# Substitutions in a nanobody against a putative quinol monooxygenase

The target is a putative quinol monooxygenase from Rhodococcus: MTVTTLARYEVDAESLQGVLDALLVAARLTRAEAGNLYFHAYVTDNDSIVLLEGWESQASLDEHRRTDHFQDVILGEIAPRLVSRAVETLHPAFEGEFS

The starting nanobody, numbered sequentially along its chain, is: QVQLVESGGGLVQPGGSLRLSCAASGFTIDDLSMYWVRQAPGKGPEWLSHMSAGGKTIKYTDSVKGRFTISRDNAKNTLYLQMNSLKPDDTAVYYCVALQVDINWKFYWGQGTQVTVSS

Both the structures and the effects of the substitutions are computed predictions, not measurements.

## S33E

With S33E in CDR1, the nanobody ranks lower than its parent, the starting design. The serine only grazes target Q71 and L75, and the glutamate mutant cannot be placed on the target with confidence. A longer, charged side chain may fit poorly so close to the leucine.

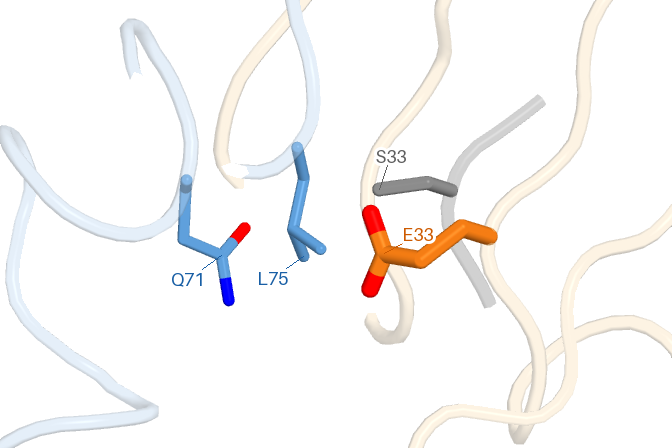
S33E beside target Q71 and L75, with the old side chain gray, the new one orange and target residues blue. The close-ups each come from a single predicted structure, whose polar contacts are dashed; the description keeps to bonds found in a majority of the models.

## D102L

The CDR3 substitution D102L also ranks lower. The aspartate has no consistent partner on the target, yet leucine leaves the complex without a reliable arrangement. The contacts do not explain this loss.

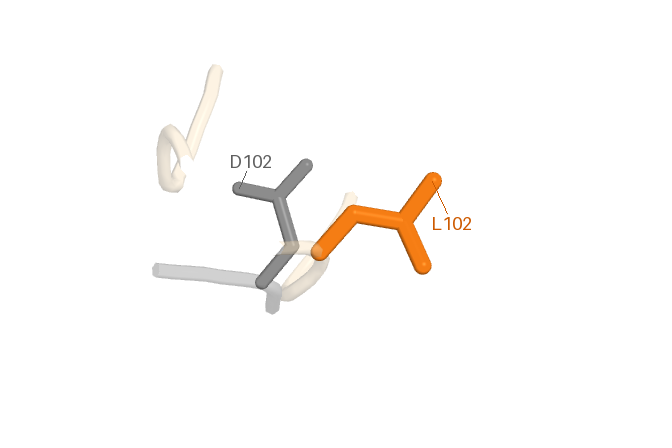
D102L laid onto the parent's pose, with no target residue near enough to draw.

## W105Y

Exchanging one aromatic for another in CDR3, W105Y, lowers the ranking. The tryptophan lies against target I74, L75, A79 and R85, a largely nonpolar patch, whereas the tyrosine mutant has no convincing docked position. Probably the smaller ring cannot cover the surface that the indole does.

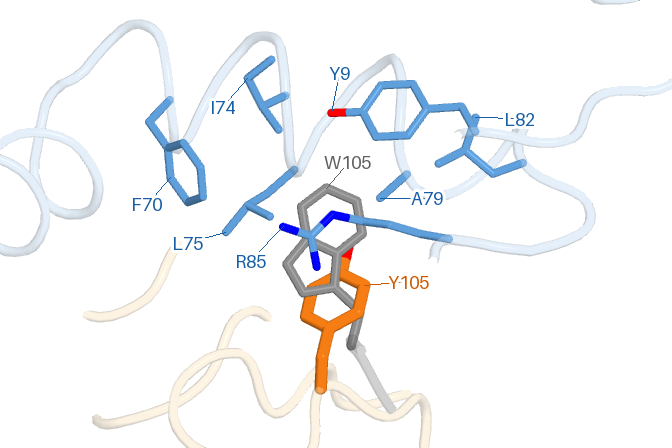
W105Y laid onto the parent's pose, among target residues including I74, L75, A79 and R85.

## A53I

A53I, in CDR2, ranks about level with the parent and is not kept. Either residue hydrogen-bonds to target Q71 through its backbone, which may be why the side chain matters little. Nanobody T57 gains a hydrogen bond to target D72, without evident benefit.

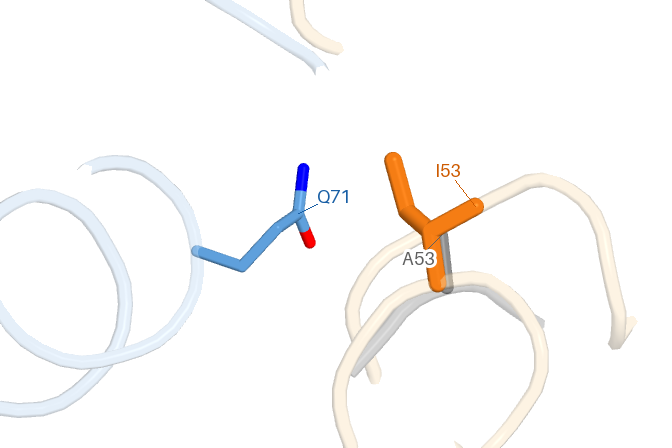
A53I beside target Q71.

## H50R, K59N and I103T

The mutant combining H50R and K59N in CDR2 with I103T in CDR3 ranks lower. In the parent, H50 rests on target L75 and G76, K59 forms salt bridges with target D72 and E77, and I103 touches target V87. The mutant's placement is uncertain. Losing a positive charge opposite the acidic residues is a plausible cost, but the substitutions cannot be judged separately.

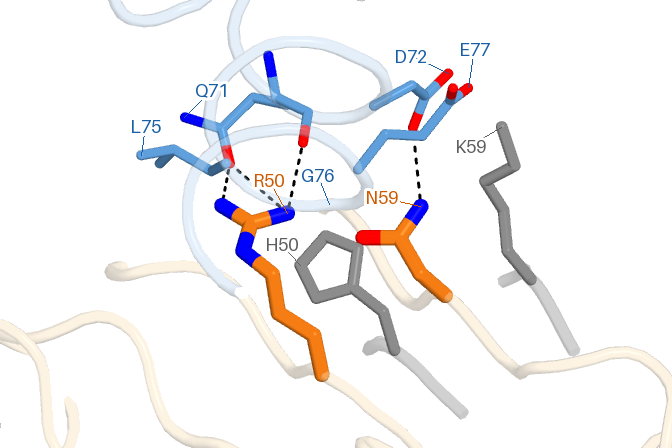
H50R and K59N with target Q71, D72, L75, G76 and E77.

## F107W

F107W, in CDR3, ranks higher and becomes the parent. Both rings sit against target A79, and the larger indole may cover it better. There are also shifts elsewhere: nanobody T57 now packs against and hydrogen-bonds to target D72, while nanobody K59 loses its salt bridge to that aspartate and L99 eases away from target L75. The gain therefore need not be purely local.

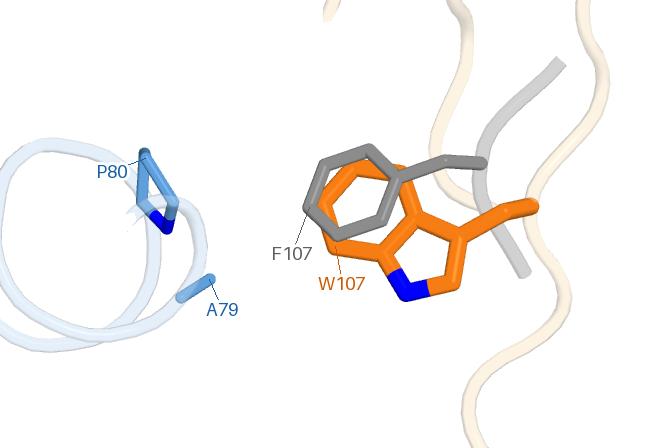
F107W beside target A79 and P80.

## S33G

Removing a CDR1 side chain with S33G gives a mutant that ranks below the new parent. The serine's light touch on target Q71 and L75 disappears, and glycine makes no lasting contact in its place. That touch may be useful, or glycine may loosen the loop.

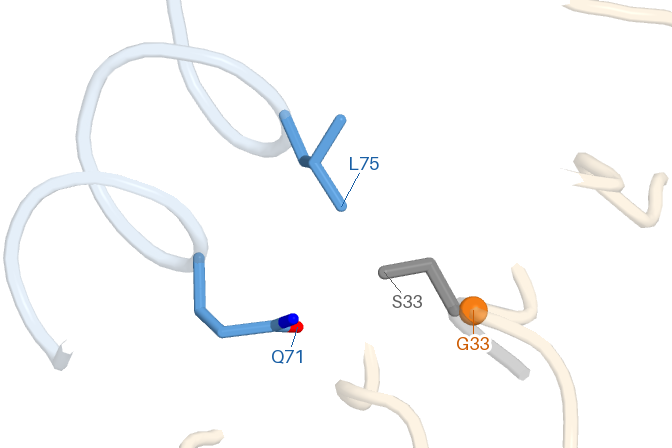
S33G beside target Q71 and L75.

## Q100E, D102G and I103L

Together, the CDR3 substitutions Q100E, D102G and I103L rank higher, and all are carried forward. Position 100 has no stable target contact before or after, and position 102 only brushes target R65 in both. The visible change is at 103: isoleucine skims target R65, R85, V87 and T89, whereas leucine settles on V87 and makes a backbone hydrogen bond to R85. Nanobody K59 also gains packing against target E77. A better fit of the loop along the target's strand is a reasonable reading, though no single substitution can take the credit.

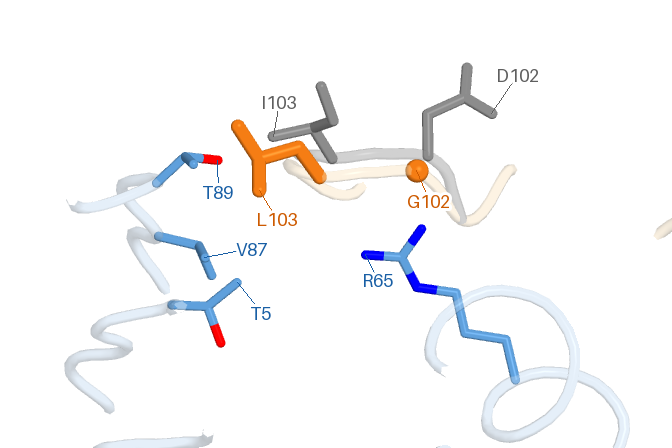
I103L and D102G with target T5, R65, V87 and T89.

## Y35V

The ranking falls sharply with Y35V in CDR1. The tyrosine hydrogen-bonds to the backbone of target L75, and with valine there is no well-defined complex. Valine has neither the reach nor the hydroxyl for that bond, which suggests that the tyrosine anchors the nanobody to this helical surface.

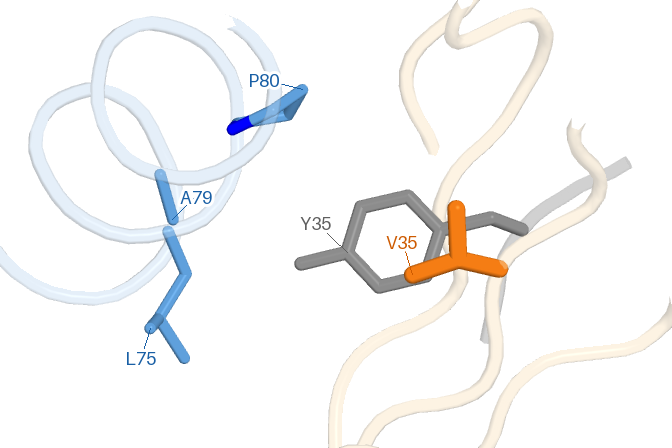
Y35V with target L75, A79 and P80.

## W105V

W105V, in CDR3, ranks far lower. It takes away the indole that spans target I74, L75, A79 and R85, and the nanobody no longer docks convincingly. Since tyrosine also falls short here, the patch seems to need the breadth of tryptophan, beyond simply an aromatic or hydrophobic residue.

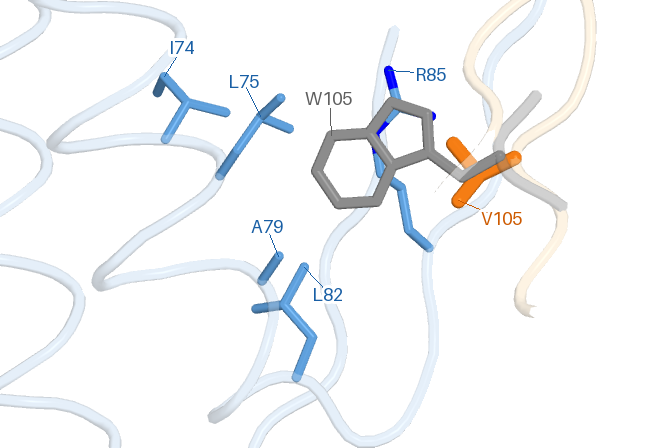
W105V laid onto the parent's pose, with target I74, L75, A79, L82 and R85.

## Y35I, H50W and V101E

Changing all three CDRs at once, with Y35I, H50W and V101E, puts the mutant far below the parent. Before the change, Y35 bonds to the backbone of target L75, H50 contacts target L75 and G76, and V101 nestles against target R65, F70 and L75. No trustworthy arrangement emerges afterwards. Each substitution alters a neighbor of the same target leucine, although Y35V suggests that losing the tyrosine could be enough.

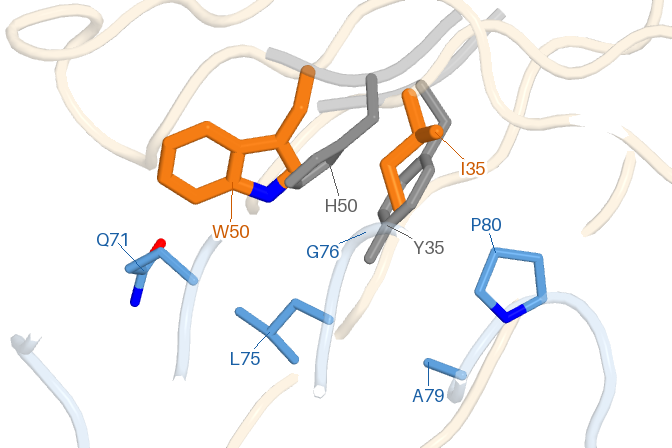
H50W and Y35I with target Q71, L75, G76, A79 and P80.

## I58L

The ranking is essentially unchanged by I58L in CDR2, so the parent stays. Neither side chain engages the target consistently, and a conservative exchange at such a position would be expected to do little.

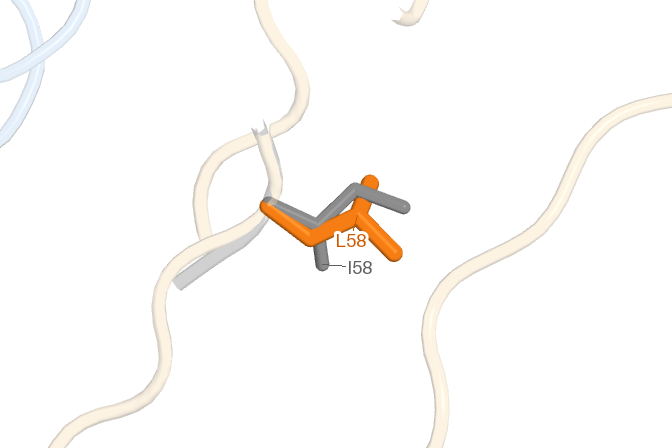
I58L, with no target residue near enough to draw.

## Y35A

Cutting the CDR1 tyrosine back to a methyl group, Y35A, ranks far lower. Alanine cannot supply the hydrogen bond to the backbone of target L75, and the docking is again unresolved. Because unbranched alanine fares as poorly as valine, the likely cause is the missing tyrosine rather than awkward branching.

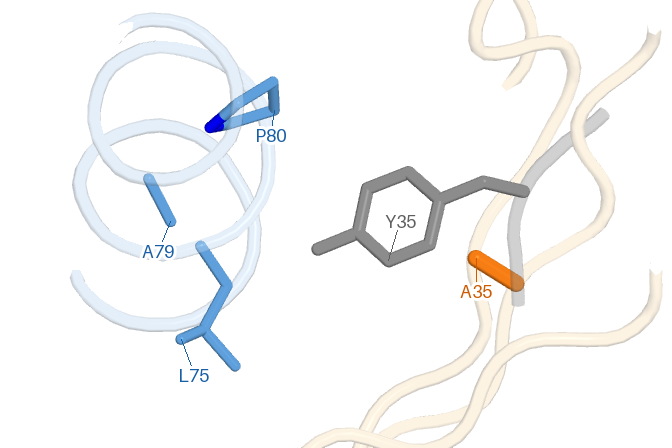
Y35A with target L75, A79 and P80.

## L99E

L99E, in CDR3, drops the mutant far down the ranking. The leucine makes only glancing contact with target L75, yet the glutamate mutant has no dependable placement. So slight a contact hardly accounts for the loss. Possibly the carboxylate is costly to bury near nonpolar surface, or the leucine supports the shape of its own loop.

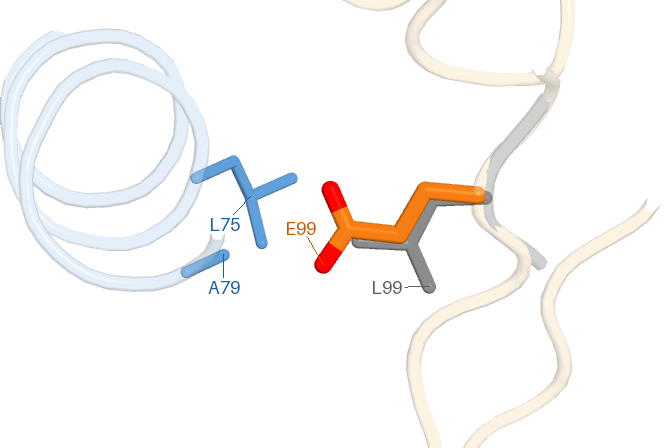
L99E laid onto the parent's pose, with target L75 and A79.

## N104R

The CDR3 mutant N104R ranks far lower too. The asparagine hydrogen-bonds to the backbone of target V87, in a strand, and with arginine the predicted complex becomes unreliable. A short amide suits close approach to a backbone, where a long, charged side chain may find no room.

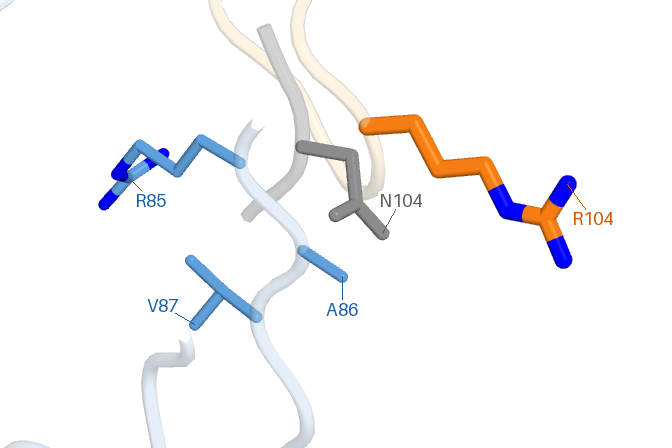
N104R with target R85, A86 and V87.

## L103Q

L103Q, in CDR3, ranks on a par with the parent and is not retained. Glutamine preserves the backbone hydrogen bond to target R85 and the packing against target V87, and adds a hydrogen bond to target T89. Meanwhile, nanobody N104 loses its bond to the backbone of target V87. The gain and loss may cancel. It is also possible that this bond is dispensable, and that N104R suffers mainly from the arginine itself.

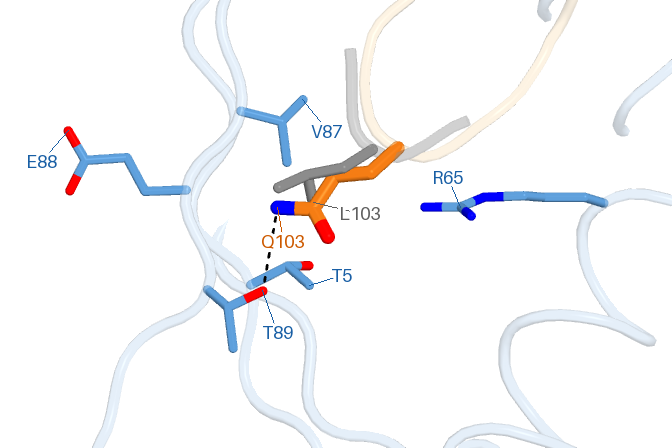
L103Q with target T5, R65, V87, E88 and T89.

## Y35L, V101W and L103Y

With Y35L in CDR1 plus V101W and L103Y in CDR3, the nanobody ranks far lower. The tyrosine that bonds to target L75 is gone, and large rings replace both the valine against target R65, F70 and L75 and the leucine against target V87. The mutant cannot be positioned reliably. Crowding in CDR3 may contribute, but replacing Y35 alone has already proved very costly, so this says little about either ring.

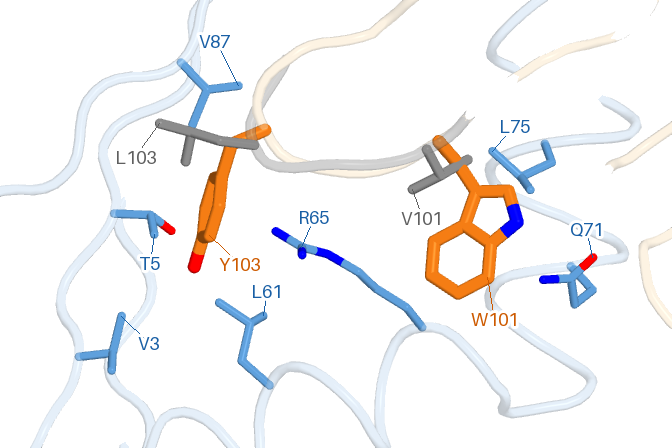
L103Y and V101W laid onto the parent's pose, among target residues including R65, Q71, L75 and V87.

## S33W

Placing tryptophan in CDR1, S33W, leaves the mutant ranked far below the parent. Where serine merely brushes the surface, the indole hydrogen-bonds to target Q71 and lies against target Q71, L75 and G76. However, the nanobody's CDR2 gives up packing of H50 on target L75, S52 on target Q71 and K59 on target D72. The ring seems to win its contacts at its neighbors' expense. With glutamate and glycine also ranking lower, serine appears well sized for this space.

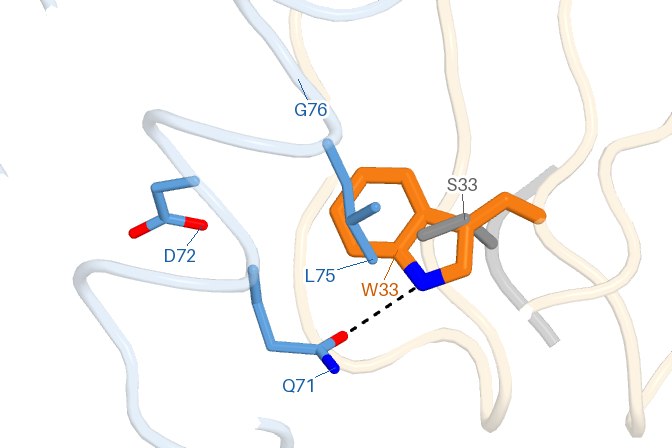
S33W with target Q71, D72, L75 and G76.

## T57F

T57F, in CDR2, ranks far higher and is kept. Threonine packs only against target D72, while phenylalanine extends across target D68, Q71 and D72. These residues are polar, but their side-chain carbons along one face of the helix plausibly offer a platform for a flat ring. Nanobody Y35 also gains packing against target P80, while nanobody S52 loses its packing against target Q71.

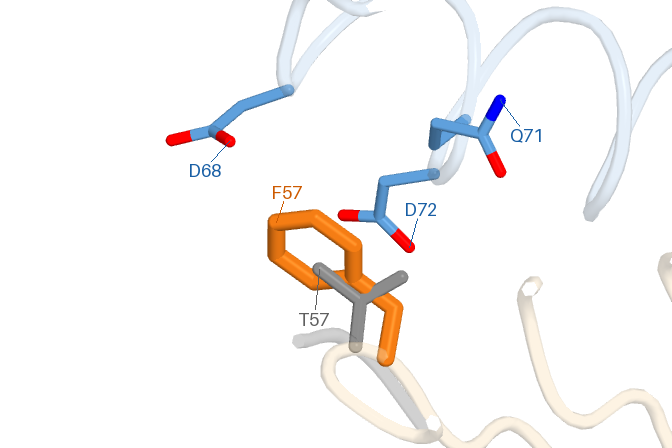
T57F with target D68, Q71 and D72.

## T57F, Q100E, D102G, I103L and F107W together

The best design of the run carries these five substitutions. It ranks far higher than the starting nanobody, and its interface is predicted with confidence.

Its sequence is: QVQLVESGGGLVQPGGSLRLSCAASGFTIDDLSMYWVRQAPGKGPEWLSHMSAGGKFIKYTDSVKGRFTISRDNAKNTLYLQMNSLKPDDTAVYYCVALEVGLNWKWYWGQGTQVTVSS

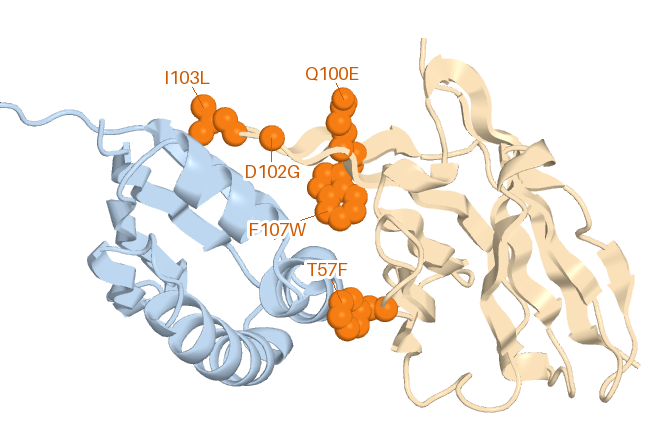
The final complex, with the target pale blue, the nanobody pale orange and the side chains that differ from the start as orange spheres.

## What this target wants from a binder

The predictions favor a nanobody that surrounds target L75 and covers the nearby helical surface. The clearest requirements are tyrosine at nanobody position 35, which bonds to the backbone of target L75 and touches P80, and tryptophan at 105, spread over target I74, L75, A79 and R85. Nanobody H50 and V101 also flank that leucine, though they are changed only in combinations, and framework W47, never varied, rests on target P80.

Around this core, larger aromatics are favored at particular sites: phenylalanine at 57 across target D68, Q71 and D72, and tryptophan at 107 against target A79. Nanobody K56 pairs with target D68, and K59 with target D72 and E77, suggesting that positive charge suits this edge, although neither lysine is tested alone. Along the target's strand, leucine and glutamine serve about equally at nanobody position 103.

The predictions argue against shrinking nanobody Y35 or W105, putting glutamate at 99, leucine at 102 or arginine at 104, and replacing S33 with glutamate, glycine or tryptophan. A residue that scarcely meets the target can still matter, and a substitution that adds local contacts can still lower the ranking of the whole design.